Interviewer: The nanobody covers a patch of beta strands and neighbouring loops on bacterial large ribosomal subunit protein uL18.

The target is: MRSVKLKKEQYLRRRKRSKKPFPVSGEYRLCVYKSAKHIEAQIIDDFNQTTLVAASSKEKAFSKEKINKSELASLVGKSLSERAKAKKVKKVYFDRNGFRYHGRIKSFAEASRKGGLEF

The starting nanobody is: QVQLVESGGGLVQAGGSLRLSCAASESISSFEIMGWFRQAPGPEREFVATIRKDGGRTYYRNSVKGRFTISRDNAKNTVYLQMNNMKPEDTAVYYCAALLRNPSNPSKLNSYWGQGTQVTVSS

Backbone model:
Amino acid sequence: MRSVKLKKEQYLRRRKRSKKPFPVSGEYRLCVYKSAKHIEAQIIDDFNQTTLVAASSKEKAFSKEKINKSELASLVGKSLSERAKAKKVKKVYFDRNGFRYHGRIKSFAEASRKGGLEF
Amino acid sequence: QVQLVESGGGLVQAGGSLRLSCAASESISSFEIMGWFRQAPGPEREFVATIRKDGGRTYYRNSVKGRFTISRDNAKNTVYLQMNNMKPEDTAVYYCAALLRNPSNPSKLNSYWGQGTQVTVSS
């Protein structure tokens, strides 16, 4: 407990001490990843190398869902967009990370747009 | 090694125009995003404009919309910032920046920065 909290605090201090440009106001990168079982996404400020929000189908809130993978992707997109709204993030650049815009990626993206993200 | 070199800064009267250039050591068609940032004395560095690789889509800070235009010339390997109707509050060091996809981790973009060029707008 104490060692884990200390490591997190040390990590956060190192990010703050980084000599990087200040945040780009307005447009952040929505980057998505998928594997055979899971889909994960982040909204990233690349110029400051920080993640603003994230959502993943690996989260325990989703482990009890009895739905197909496309429906799971939609739930992850909805969750991401809710977290983005809480952080006042709206305009993003959608980075498919090499994945095609169909199937689970499309389900994720459409749910994220319905939840208020603009891309 | 990516190198970005800004030029075109200087002194301009309020209402005047100035064009900044950012020459890259590698093909600018490789960068996912290029853009301009500025830092006035004391304040934090702030976003001015970006231009994306695909489609050339641009994005501007609200206070410069309609006055500044970002553009790219792939043949000259250069990104430009045309600054019109300049105001004293535009006075700053202007930095060129670029994001290049990390070949070892394609979901990561690495950032690169120029040295900056001074722009001063007199009243």
């Amino acid at each position: 407990m104490r060692s884990v909290k200390l490591k997190k605090e040390q990590y956060l201090r190192r990010r703050k001490r980084s000599k990087k440009p200040f945040p780009v106001s307005g447009e952040y990168r929505l980057c998505v990843y998928k594997s055979a079982k899971h889909i994960e996404a982040q909204i990233i400020d690349d110029f400051n190398q920080t993640t603003l929000v994230a959502a993943s189908s690996k989260e325990k809130a989703f482990s009890k869902e009895k739905i197909n993978k496309s429906e799971l992707a939609s739930l992850v997109g909805k969750s991401l967009s809710e977290r983005a709204k809480a952080k006042k993030v709206k305009k993003v650049y959608f980075d498919r990370n090499g994945f095609r815009y169909h199937g689970r990626i499309k389900s994720f993206a459409e749910a994220s747009r319905k939840g208020g993200l603009e891309f | 090694q990516v190198q970005l070199v800004e030029s075109g800064g200087g002194l301009v009267q309020a209402g005047g125009s100035l064009r900044l250039s950012c020459a890259a050591s590698e093909s600018i068609s490789s960068f996912e995003i290029m853009g301009w940032f500025r830092q006035a004395p004391g304040p934090e560095r702030e976003f001015v404009a970006t231009i994306r690789k695909d489609g050339g889509r641009t994005y501007y800070r609200n206070s410069v919309k309609g006055r500044f235009t970002i553009s790219r010339d792939n043949a000259k390997n250069t990104v430009y910032l045309q600054m019109n109707n300049m105001k004293p509050e535009d006075t700053a060091v202007y930095y060129c920046a670029a994001l290049l996809r990390n070949p070892s981790n394609p979901s990561k973009l690495n950032s690169y920065w120029g040295q900056g060029t001074q722009v001063t707008v007199s009243s």

How do they meet?

Designer: Every structure and outcome here is a prediction, with nothing measured. Numbering is sequential along each chain, not an antibody scheme. The binder's CDR2 loop faces target Gly26, Glu27 and Tyr93, while CDR3 reaches target Arg29, Asp46, Phe47 and Asp95. Its framework rests against target Phe22 and Phe47.

Interviewer: What does the first trial, Y59R+L99Y, do?

Designer: It is predicted to bind much worse. Binder Tyr59 lies against target Gly26 and Glu27, and binder Leu99 against target Asp46 and Phe47. The variant has no reliable pose, so neither mutation can be singled out.

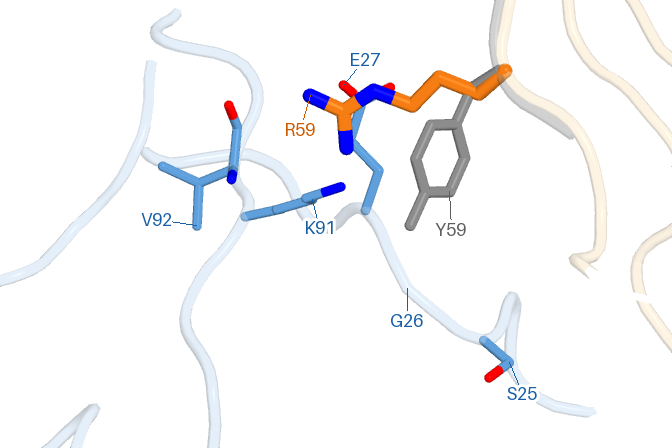
Y59R is overlaid on the earlier pose, with the old side chain gray, the new one orange, and target residues including Gly26 and Glu27 blue. Dashes in these pictures mark polar contacts in a single prediction; the text follows the consensus of the predictions, so the two can differ.

Interviewer: And Y59K+R101Y?

Designer: That pair is predicted to be strongly deleterious, with no dependable pose. Binder Arg101 sits near the like-charged target Arg29 but forms a salt bridge with target Asp95. Tyrosine cannot keep that charge pairing, which may contribute.

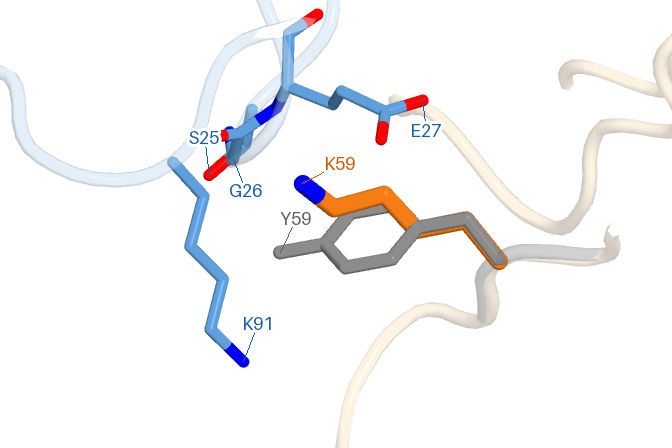
Y59K is overlaid on the earlier pose near target Gly26 and Glu27.

Interviewer: What about Y59Q+K108R+S111M?

Designer: This is predicted to bind better and becomes the best design so far. Binder Met111 packs against target Phe47, which serine only grazes, plausibly adding hydrophobic contact. Binder Gln59 still touches target Glu27, while binder Arg108 stays peripheral. Elsewhere, binder Asp54 gains a hydrogen bond to target Tyr93, and binder Arg57 a salt bridge to target Glu27, though some other contacts disappear. Credit belongs to the combination.

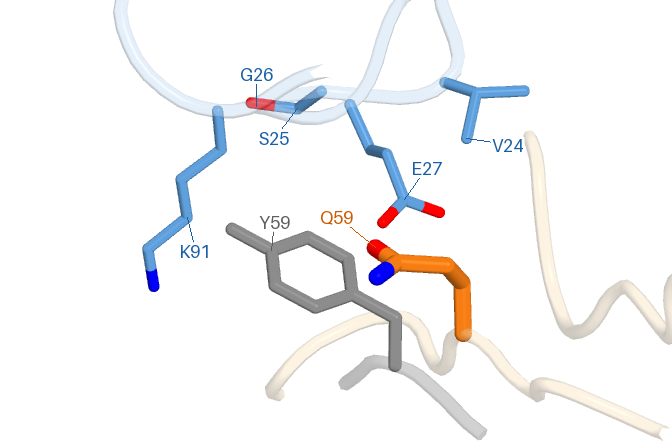
Y59Q is shown beside target Gly26 and Glu27.

Interviewer: From there, how does L109F+M111F fare?

Designer: It is predicted to bind far worse. Binder Phe109 keeps leucine's contacts with target Arg29 and Asp46, and binder Phe111 reaches target Phe22 as well as Phe47. These contacts do not explain the loss.

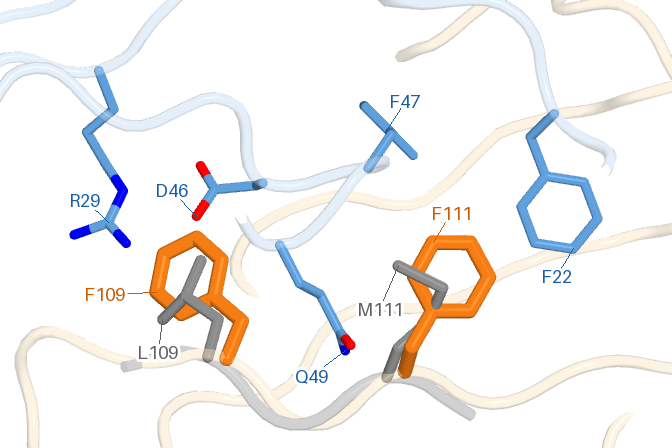
L109F+M111F appears with target Phe22, Arg29, Asp46 and Phe47.

Interviewer: What happens with R52V+P106L?

Designer: Binding is predicted to be much worse, and the pose is uncertain. Binder Arg52 pairs with target Glu27 and leans on target Tyr93, whereas binder Pro106 hardly meets the target. Losing arginine's charge and reach seems the likelier cause.

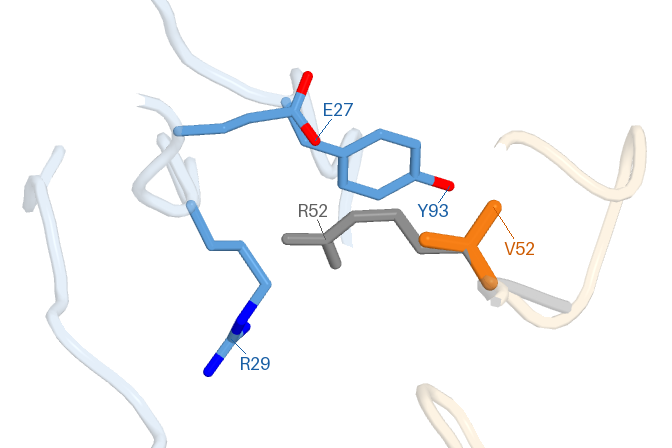
R52V is overlaid on the earlier pose near target Glu27 and Tyr93.

Interviewer: And S107I+L109I?

Designer: This is predicted to be strongly deleterious. Binder position 107 keeps its backbone hydrogen bond to target Arg29, and 109 its packing partners, but binder Arg101 loses a hydrogen bond to target Asn97. Isoleucine branches close to the backbone, which might strain this loop.

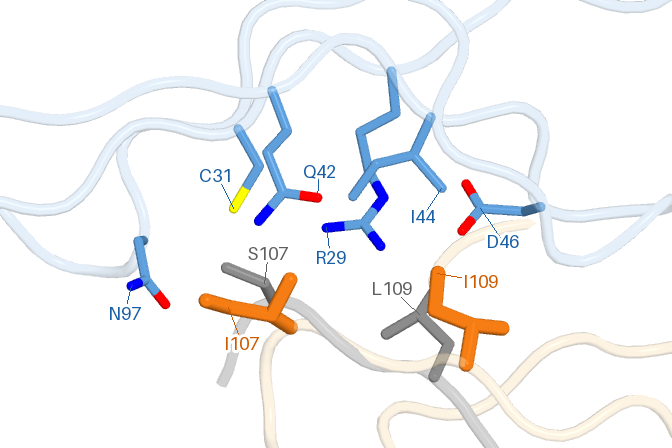
S107I+L109I is shown with target Arg29, Asp46 and Asn97.

Interviewer: What comes of D54P+R57D+S107R?

Designer: It is predicted to bind far worse, with no trustworthy pose. Proline cannot reproduce binder Asp54's hydrogen bond to target Tyr93. R57D also reverses the charge facing target Glu27, possibly turning a salt bridge into repulsion.

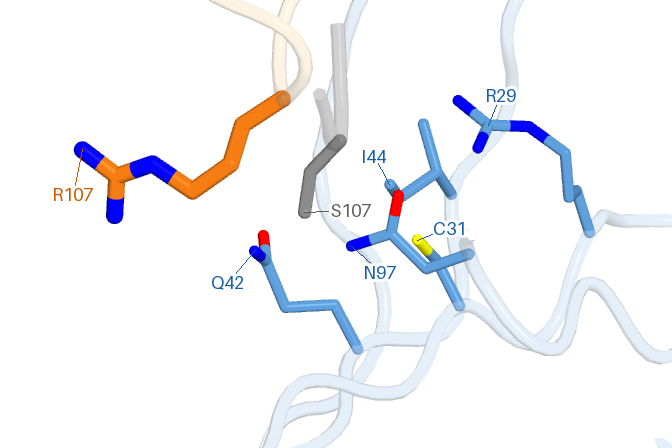
S107R is overlaid on the earlier pose near target Arg29 and Gln42.

Interviewer: How about L99S+P106G+S107N?

Designer: The set is predicted to be strongly deleterious and cannot be placed reliably. Serine probably gives up binder Leu99's packing against target Asp46 and Phe47, while exchanging proline for glycine may loosen CDR3.

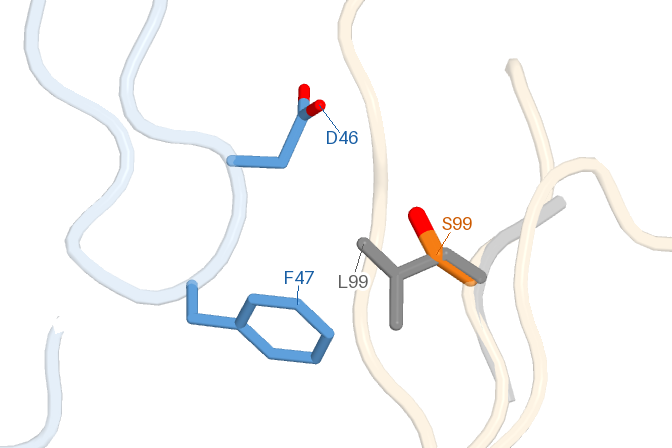
L99S is overlaid on the earlier pose beside target Asp46 and Phe47.

Interviewer: And the trial with R57S+P106Y+L109Y?

Designer: That variant is predicted to bind much worse. It removes binder Arg57's salt bridge to target Glu27 and introduces bulky rings near target Arg29. Without a credible pose, the cause stays open.

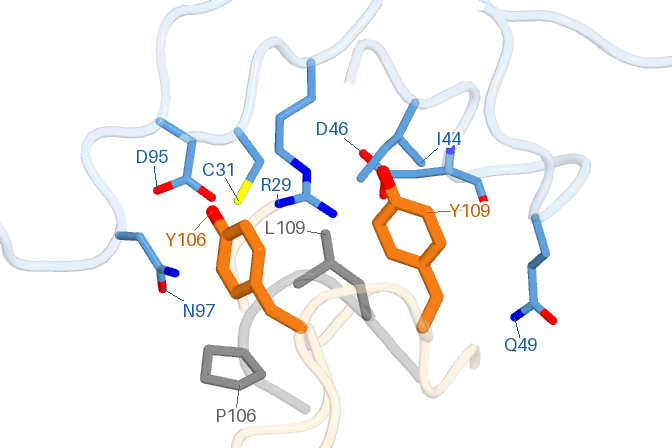
P106Y+L109Y is overlaid on the earlier pose near target Arg29, Asp46 and Asn97.

Interviewer: What does Q59F+L109Y do?

Designer: It is predicted to be beneficial, and both mutations carry forward. Binder Phe59 covers target Gly26 as well as Glu27, plausibly because a flat ring fits over glycine's exposed backbone. Binder Tyr109 retains leucine's packing and adds a hydrogen bond to target Arg29. So L109Y is acceptable in this company, despite the previous trial.

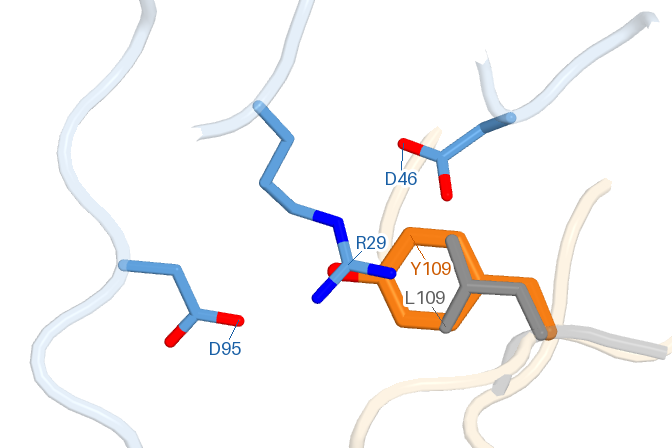
L109Y is shown with target Arg29, Asp46 and Asp95.

Interviewer: What about R52Q+D54E+R57H?

Designer: This is predicted to bind far worse, leaving the pose unresolved. Binder Arg52 and Arg57 form salt bridges with target Glu27 and join binder Asp54 around target Tyr93. Glutamine and mostly uncharged histidine probably cannot sustain that network.

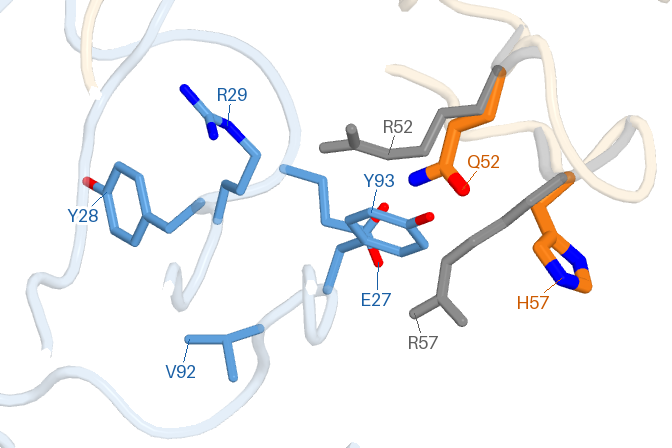
R52Q+R57H is overlaid on the earlier pose near target Glu27 and Tyr93.

Interviewer: And F59R+Y109R?

Designer: The pair is predicted to be strongly deleterious, again without a reliable pose. It removes the rings lying against target Gly26 and Arg29, and binder Arg109 might repel the latter.

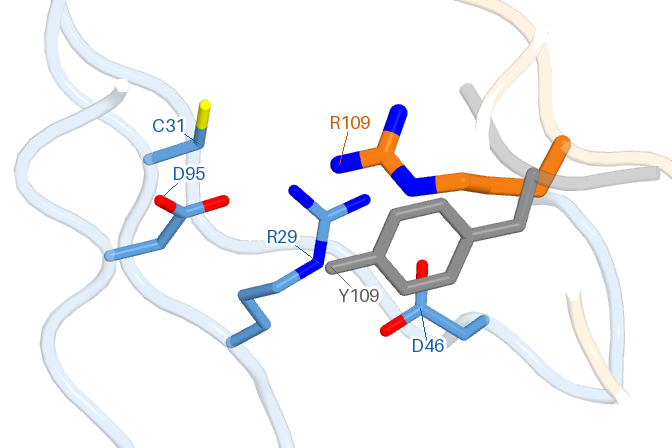
Y109R is overlaid on the earlier pose near target Arg29 and Asp46.

Interviewer: How does L100R+S107M fare?

Designer: It is predicted to bind better, making it the best design so far. Binder Met107 preserves serine's backbone hydrogen bond to target Arg29 and extends across target Cys31, Val32, Tyr33, Glu40 and Gln42. A flexible, nonpolar side chain seems to suit these strands. Binder position 100 has no lasting target contact before or after, so methionine is the likelier contributor, though it is not tested alone.

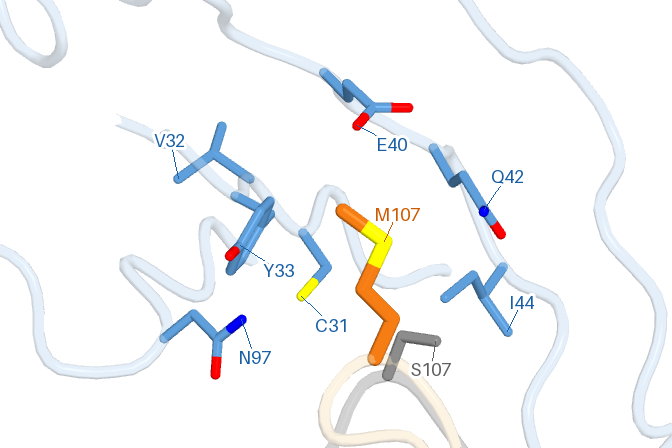
S107M is shown with target Cys31, Val32, Tyr33, Glu40 and Gln42.

Interviewer: What happens with F59Y+R108K+M111S?

Designer: Restoring those starting residues is predicted to be strongly deleterious. Binder Arg108 now hydrogen-bonds to target Thr51 and the backbone of target Gln49, and lysine loses those bonds. Binder Ser111 trades packing against target Phe47 and Gln49 for a hydrogen bond to the latter. Binder Tyr59 keeps phenylalanine's contacts, suggesting the cost lies in CDR3.

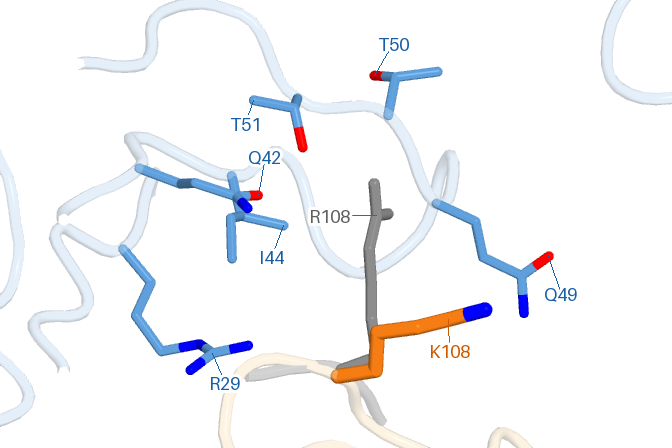
R108K appears with target Arg29, Gln49 and Thr51.

Interviewer: And R52S+F59W+Y109L?

Designer: It is predicted to bind worse. Binder Ser52 loses the salt bridge to target Glu27, binder Leu109 the hydrogen bond to target Arg29, and binder Asp54 its hold on target Tyr93. Binder Trp59 adds a hydrogen bond to target Glu27 and packing against target Tyr93, perhaps cushioning the loss.

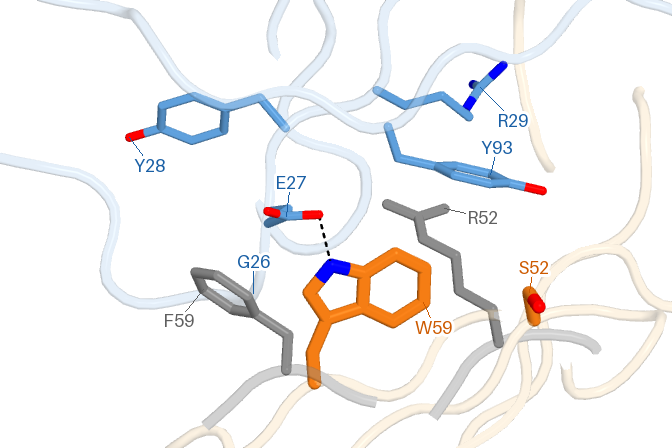
R52S+F59W is shown with target Gly26, Glu27 and Tyr93.

Interviewer: What about F59Y+P106S+R108S?

Designer: This is predicted to be neutral and is not carried forward. Binder Tyr59 packs much as phenylalanine does. Binder Ser108 loses arginine's hydrogen bonds, but binder Ser106 gains one to target Asn97, and the binder's own Phe47 and Arg61 gain contacts with target Val24. These changes may cancel out. They also cast suspicion on M111S in the earlier reversion, without isolating it.

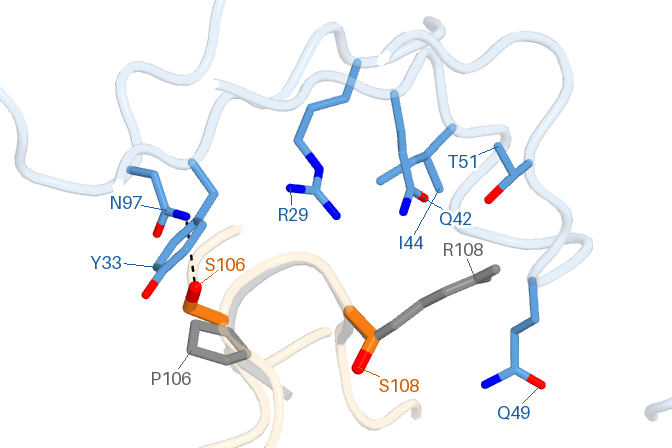
P106S+R108S appears with target Gln49, Thr51 and Asn97.

Interviewer: Which design is best overall?

Designer: The one carrying Y59F+L100R+S107M+K108R+L109Y+S111M, which is predicted to bind far better than the start.

Its sequence is: QVQLVESGGGLVQAGGSLRLSCAASESISSFEIMGWFRQAPGPEREFVATIRKDGGRTFYRNSVKGRFTISRDNAKNTVYLQMNNMKPEDTAVYYCAALRRNPSNPMRYNMYWGQGTQVTVSS

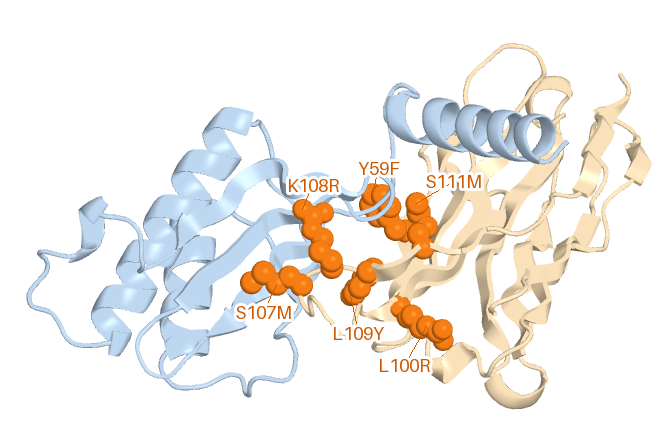
The final complex shows the target in pale blue and the binder in pale orange, with side chains that differ from the start as orange spheres.

Interviewer: So what does this target want from a binder?

Designer: In CDR2, the predictions favor Arg52, Asp54 and Arg57 around target Glu27 and Tyr93, with an uncharged residue, probably aromatic, at 59. In CDR3, they favor Leu99 and Met111 against target Phe47, Arg101 paired with target Asp95, Met107 across the strands, and Tyr109 hydrogen-bonded to target Arg29. Binder Arg108 adds polar contacts but appears replaceable.

Because the mutations come in groups, each preference is an inference. The predictions disfavor combinations that remove the CDR2 arginines, replace binder Leu99 or Arg101, put positive charge at binder 59 or 109, introduce isoleucine at binder 107 and 109, or put phenylalanine at binder 109 and 111.